Q: A phenylalanine with arginines close by sits on a helix of the target, a Sel1 repeat family protein from Mortierellaceae. A 66-residue minibinder is meant to bind it.

Target: MEWYLKAASQGCAAAQINIGVLYEQGHGVPQDYAQAADWYFRAARHGLVDAQHNIGVFFELGQGLPQDYSKAMEWYQKAAEKGHLGSRERLVALKEQGHGVRKDTKKQGILRRFFN

Starting binder, the first reference: SAKERRKLRLAILLFIEDAIKANPKASIDELRKITKKYVKENGLDEKKAADIIEELLQEIEEDRAQ

Modelled complex:
Amino acid sequence: MEWYLKAASQGCAAAQINIGVLYEQGHGVPQDYAQAADWYFRAARHGLVDAQHNIGVFFELGQGLPQDYSKAMEWYQKAAEKGHLGSRERLVALKEQGHGVRKDTKKQGILRRFFN
Amino acid sequence: SAKERRKLRLAILLFIEDAIKANPKASIDELRKITKKYVKENGLDEKKAADIIEELLQEIEEDRAQ
């Protein structure tokens, strides 16, 4: 744990995702899906494909993040574009289940107000 | 409580991620301004959020510098 924290504070994306996994599984720390998600977001900002996939899973299952199939598919799409086959398979499965509705344009309009 | 702080941090984090998606070139100062507005407008605890906002923005600034 402590070596990963030092590397993660220095911006090592591989260390960041490893810390996320430890919190997800409760290995050496109490299990905490919200903290796992936080570390996965840090790793995903560096473009780490496995972290993008894991965020998708958390949105799909509502683990540590509110369940949201549209956001899950957005994150799976990011990982799939970089060649992540598992994310591609989840995208196909979710579309076959009737998910993948259009984005909430009201939410995007709200964000435009904040940036005005 | 620690649990309530973590929930608040997650809410703020999700907002910032959406804001970056909407405007990837937003500066740290722009993100700070809109995130404080979001916290106020949604009735979140402004005092507790202030430290959380700075923590998250510092992480983002460090990530951008790499």

What kind of evidence is there?

A: Every structure, gain, loss and tie here is a computational estimate, with nothing measured.

Q: What is the expected effect on binding of leucine in place of the binder's Gln66?

A: Essentially none. This trades a polar side chain for a hydrophobic one at the chain's end, and neither version docks convincingly. Gln66 stays.

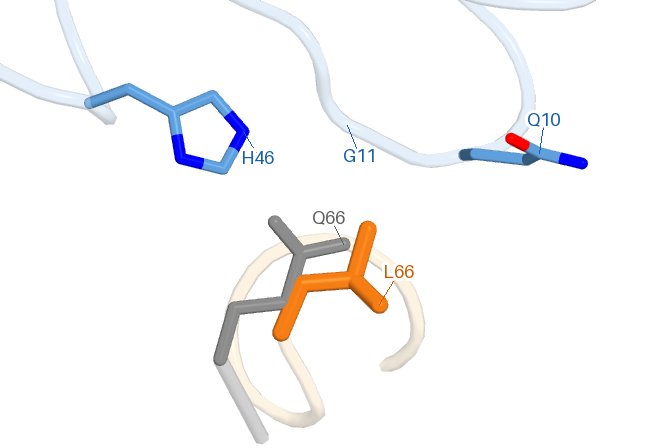
Leucine in place of Gln66 near target Gln10, Gly11 and His46, with the old side chain gray, the new one orange and target residues blue. Throughout, dashed lines are the polar contacts of just the one model drawn; the discussion ignores those that don't recur across predictions.

Q: Suppose lysine replaces Arg6 and aspartate replaces Glu59. Is that an upgrade?

A: Yes, a predicted upgrade, and the new reference. A credible pose appears, with Lys6 on helix 1 forming a salt bridge to target Asp32. Asp59 on helix 3 lies against target Arg42 and pairs with its charge. Both substitutions preserve charge, so side-chain shape and reach may matter, though neither can be credited alone.

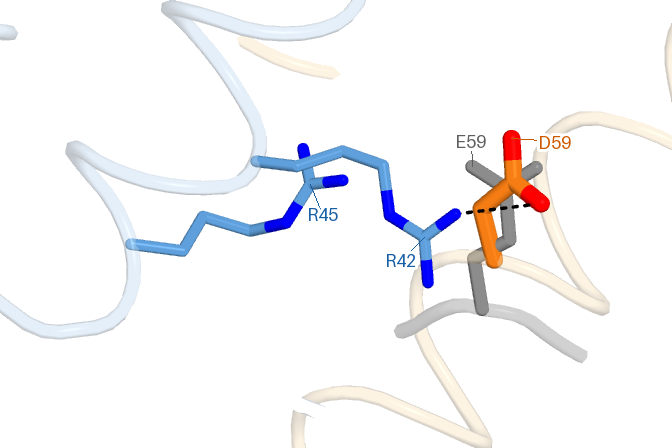
Aspartate in place of Glu59, with target Arg42 and Arg45.

Q: In which direction do phenylalanine in place of Leu14 and isoleucine in place of Glu62 push binding?

A: Sharply downward in the prediction, with no reliable pose left. In the reference, Leu14 nestles against target Phe41, Phe59 and Pro66, while Glu62 pairs with target Arg42. The ring may crowd that hydrophobic patch, and isoleucine cannot form a salt bridge.

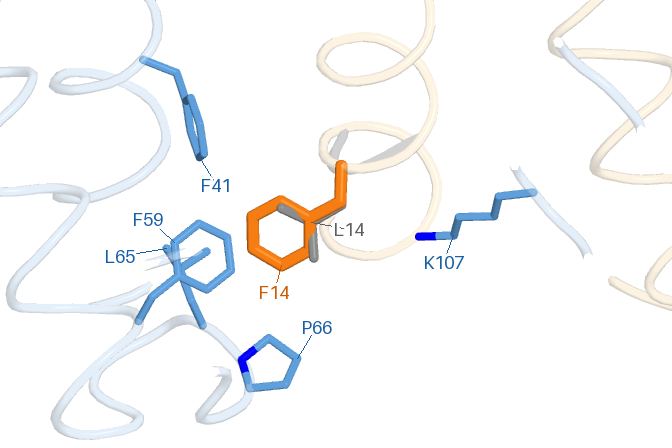
Phenylalanine in place of Leu14, overlaid on the earlier pose, with target Phe41, Phe59 and Pro66.

Q: Should tyrosine in place of Glu62 go into affinity maturation?

A: No, it is expected to undermine binding. The salt bridge to target Arg42 is given up and the docking becomes uncertain. Lost charge or added bulk could be responsible.

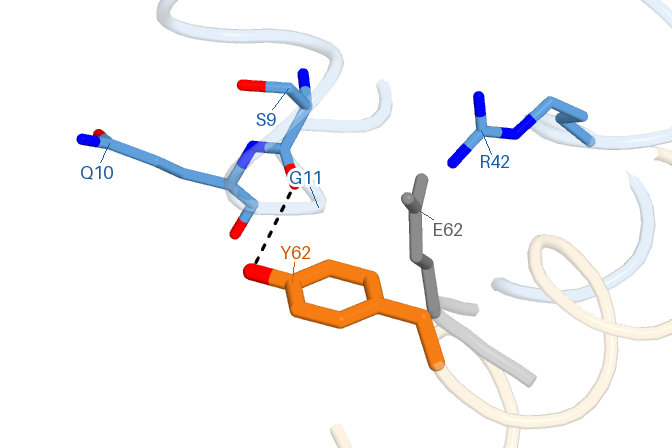
Tyrosine in place of Glu62, with target Gln10 and Arg42.

Q: Is tyrosine in place of Leu14 a gain-of-affinity substitution?

A: No, predicted affinity falls steeply, and the binder finds no settled position. The patch of target Phe41, Phe59 and Pro66 seems to accommodate leucine but not a larger, rigid ring with a polar hydroxyl.

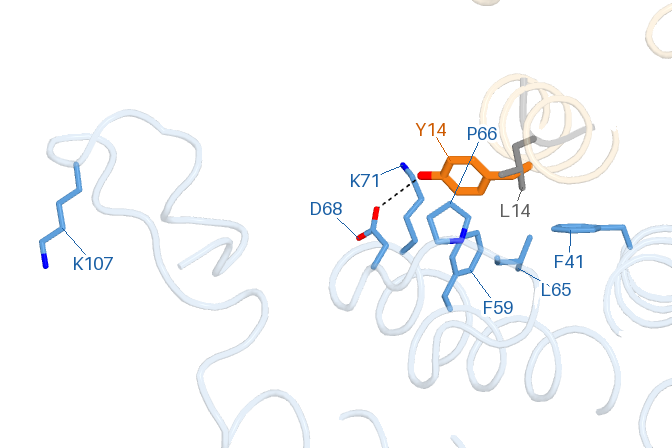
Tyrosine in place of Leu14, with target Phe41, Phe59 and Pro66.

Q: Would serine in place of Ala2, aspartate in place of Glu17 and lysine in place of Glu61 be preferred?

A: No, the reference is predicted to bind far better, and the variant's placement is unreliable. Of the three original residues, only Glu17 steadily touches the target, at Phe41 and through a salt bridge to Arg45. Shorter aspartate may fall short of them, although the other substitutions could contribute.

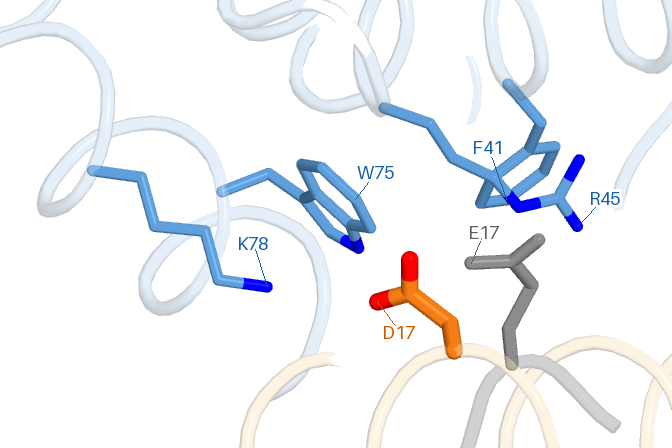
Aspartate in place of Glu17, with target Phe41 and Arg45.

Q: What is expected from leucine in place of Asp18 with tyrosine in place of Glu62?

A: Much weaker predicted binding, with no trustworthy pose. Two salt bridges are sacrificed, from Asp18 to target Lys71 and from Glu62 to target Arg42. Tyrosine alone costs less, which suggests that removing Asp18's charge adds to the damage.

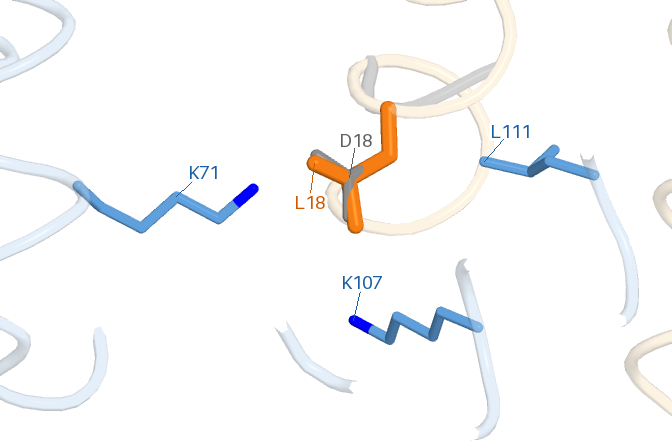
Leucine in place of Asp18, overlaid on the earlier pose, with target Lys71, Lys107 and Leu111.

Q: Suppose isoleucine replaces Leu10. Is that an upgrade?

A: Yes, a large one in the model, and it becomes the reference. Leu10 on helix 1 rests on target Leu65 and Pro66, whereas Ile10 touches target Ala34 and Leu65. Branching nearer the backbone may fit this hydrophobic spot better. The gain comes even though the binder's Phe15 loses contact with target Ile110.

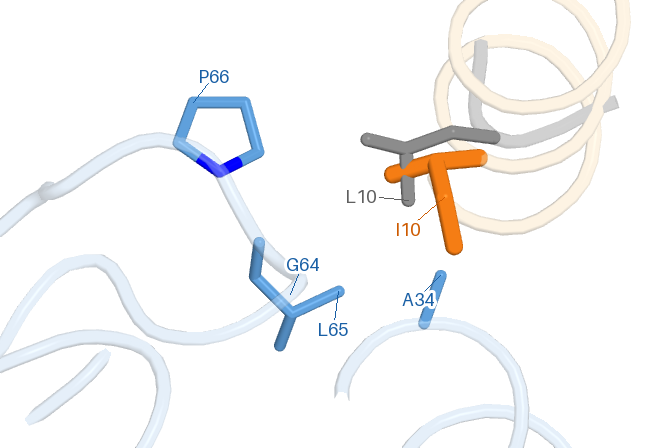
Isoleucine in place of Leu10, with target Ala34, Leu65 and Pro66.

Q: Which way do asparagine in place of Lys6 and leucine in place of Ile20 push binding?

A: Downward, by the prediction. Neutral Asn6 keeps lysine's contact with target Ala34 but loses the salt bridge to Asp32, a plausible cause. Leu20 only grazes target Arg45, where Ile20 has no lasting contact. The binder's Asp63 also stops packing against target Arg42.

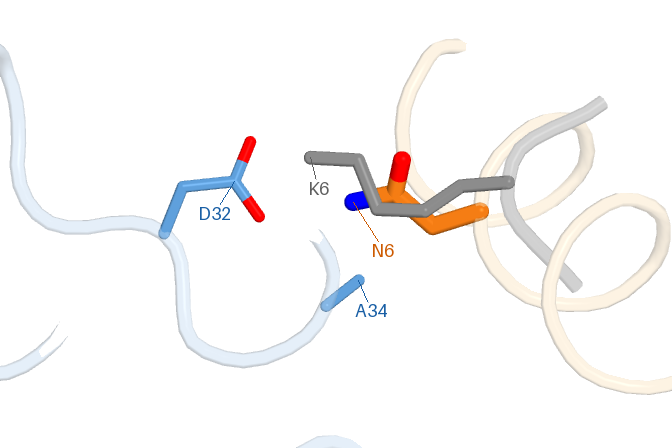
Asparagine in place of Lys6, with target Asp32 and Ala34.

Q: Does phenylalanine in place of Leu14, on its own, belong in affinity maturation?

A: No, it is predicted to undermine binding badly. Leucine's fit against target Phe41, Phe59 and Pro66 gives way to an uncertain pose. Since phenylalanine lacks tyrosine's hydroxyl, size or shape is the likely problem for both.

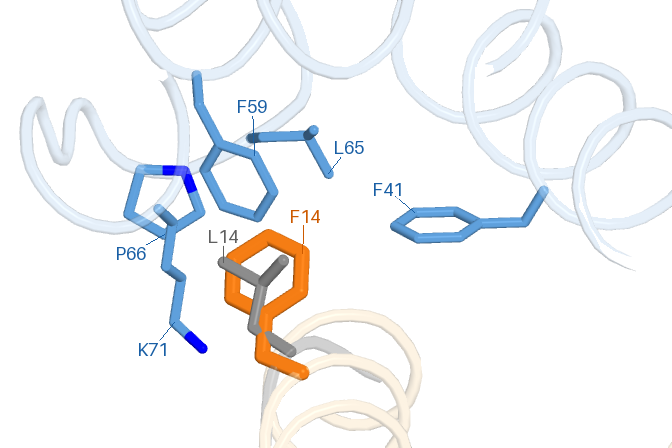
Phenylalanine in place of Leu14, with target Phe41, Phe59 and Pro66.

Q: Is affinity gained with glutamate in place of Lys3, threonine in place of Ile10 and glutamate in place of Asp63?

A: No, computed affinity drops heavily, and no dependable pose remains. Lys3 has no steady partner, but threonine brings a hydroxyl to Ile10's hydrophobic spot by target Ala34 and Leu65. Glutamate may also overshoot Asp63's hydrogen bonds to target Gln16 and His46 and its salt bridges to Arg42 and Arg45. This round cannot separate the effects.

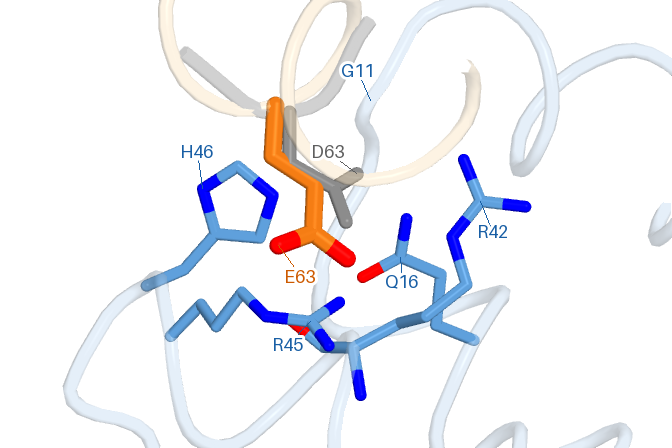
Glutamate in place of Asp63, overlaid on the earlier pose, with target Gln16, Arg42, Arg45 and His46.

Q: Would glutamine in place of Glu17, aspartate in place of Lys21 and threonine in place of Glu62 be preferred?

A: Yes, this variant is predicted to bind better and takes over as the reference. Gln17 keeps target Phe41, adds Trp75, and holds Arg45 by a hydrogen bond instead of a salt bridge. Position 21 switches its salt bridge from target Glu74 to Lys78. Thr62 gives up target Arg42 and rests on Gln10, so a charge there is evidently dispensable. The binder's Asp63 loses some of its contacts, and the gain belongs to the trio as a whole.

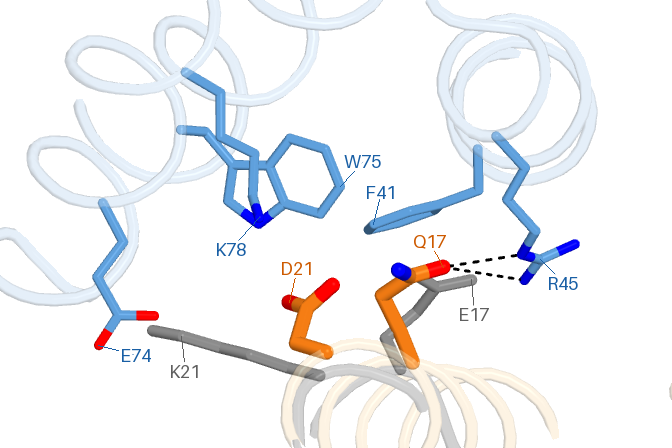
Glutamine in place of Glu17 and aspartate in place of Lys21, with target Phe41, Arg45, Glu74, Trp75 and Lys78.

Q: What is the expected effect of tyrosine in place of Ile10 and arginine in place of Gln17?

A: A large predicted loss of binding, with the docking left in doubt. Tyrosine may be too bulky for the space by target Ala34 and Leu65. Arginine would put a positive charge beside target Arg45, where glutamine makes a hydrogen bond. Either could be enough.

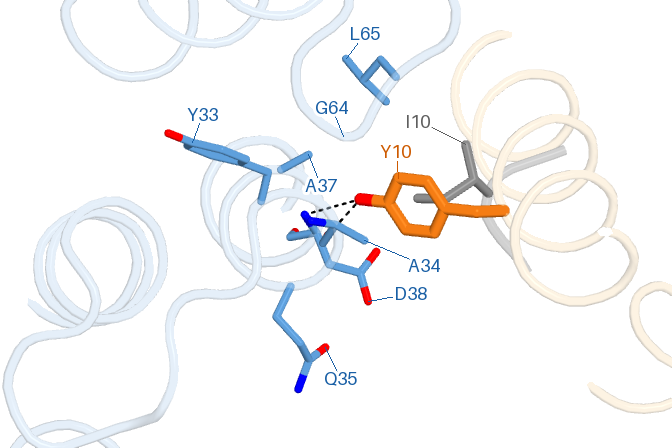
Tyrosine in place of Ile10, with target Ala34, Asp38 and Leu65.

Q: Suppose lysine returns in place of Asp21 and glutamate in place of Asp59. Is that an upgrade?

A: No, a major predicted downgrade. Lys21 pairs with target Glu74 instead of Lys78. Glu59, like aspartate, sits near the negative target Asp38. It bridges to both Arg42 and Arg45 but no longer packs against Arg42. The binder shifts, bringing its Lys7 to target Phe114 and Phe115, while Ile10 leaves target Ala34 and Gln17 leaves target Arg45 and Trp75. The new contacts apparently do not repay those losses.

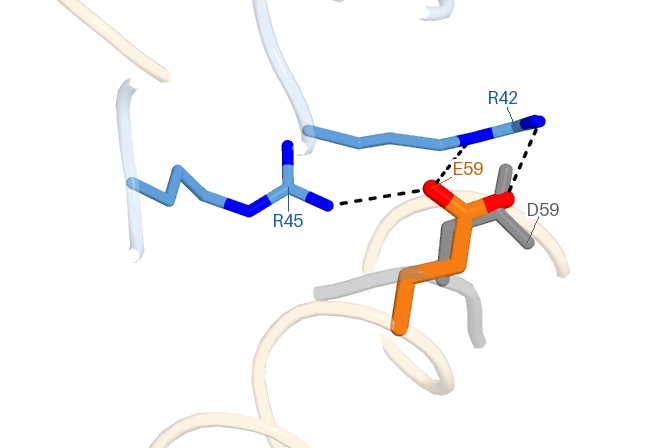
Glutamate in place of Asp59, with target Arg42 and Arg45.

Q: Where do arginine in place of Leu14, asparagine in place of Gln17 and histidine in place of Asn23 push binding?

A: Far downward in the model, leaving no convincing pose. Arginine brings charge to the hydrophobic target Phe41 and Phe59, and asparagine may be too short for Gln17's partners. Histidine alters a loop residue that rests on target Phe115. The blame cannot be divided.

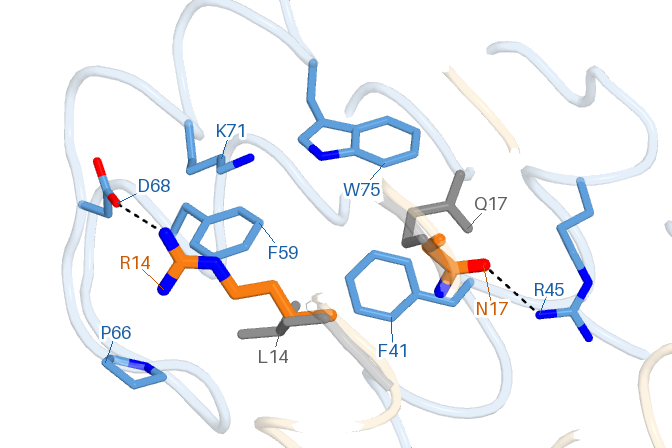
Arginine in place of Leu14 and asparagine in place of Gln17, with target Phe41, Arg45, Phe59 and Trp75.

Q: Should glutamate in place of Asp63, alone, go into affinity maturation?

A: No, it is expected to weaken binding greatly. Asp63 engages target Gln16, Arg42 and His46, whereas Glu63 only bridges to Arg45. The binder's Asp59 and Thr62 lose packing, and its Arg9 ends up near the like-charged target Arg42. Contacts with target Leu111 and Phe114 also rearrange. One extra methylene seems enough to unsettle the interface.

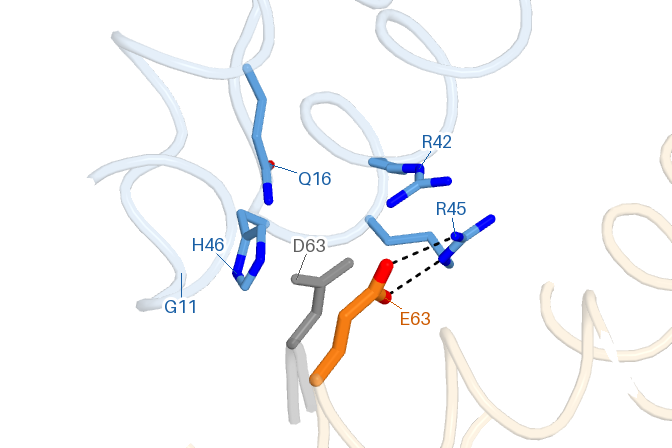
Glutamate in place of Asp63, with target Gln16, Arg42, Arg45 and His46.

Q: Which design comes out best overall?

A: The one carrying Lys6, Ile10, Gln17, Asp21, Asp59 and Thr62. It is predicted to bind far better than the start, with a confidently modelled interface.

Final binder: SAKERKKLRIAILLFIQDAIDANPKASIDELRKITKKYVKENGLDEKKAADIIEELLQDIETDRAQ

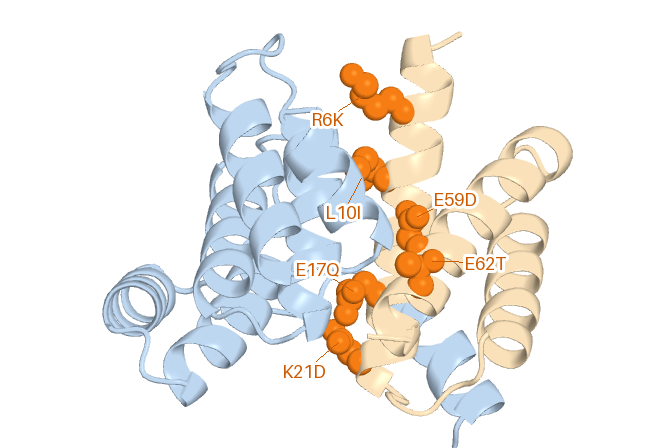
The final complex, with the target pale blue, the binder pale orange and side chains that differ from the start as orange spheres.

Q: What does this target want from a binder?

A: The predictions favor medium-sized aliphatic side chains on helix 1: Ile10 against target Ala34 and Leu65, and Leu14 against target Phe41 and Phe59. Gln17 suits the mixed surface of target Phe41, Trp75 and Arg45. Around these, the binder's Lys6, Asp18 and Asp21 complement target Asp32, Lys71 and Lys78 respectively, though these binder residues are only varied in combinations.

On helix 3, the models favor short acids, Asp59 and especially Asp63, around target Arg42. The binder's Phe15, Ala19, Ala22, Asn23, Ala26 and Ile34 cover target Leu111, Phe114 and Phe115, but their importance is largely untested.

The clearest things to avoid are aromatic rings at binder position 14, tyrosine at 62 and glutamate at 63. Evidence from combinations also argues against polar or bulky residues at 10, a shorter or positive side chain at 17, and removing the charge at 6 or 18.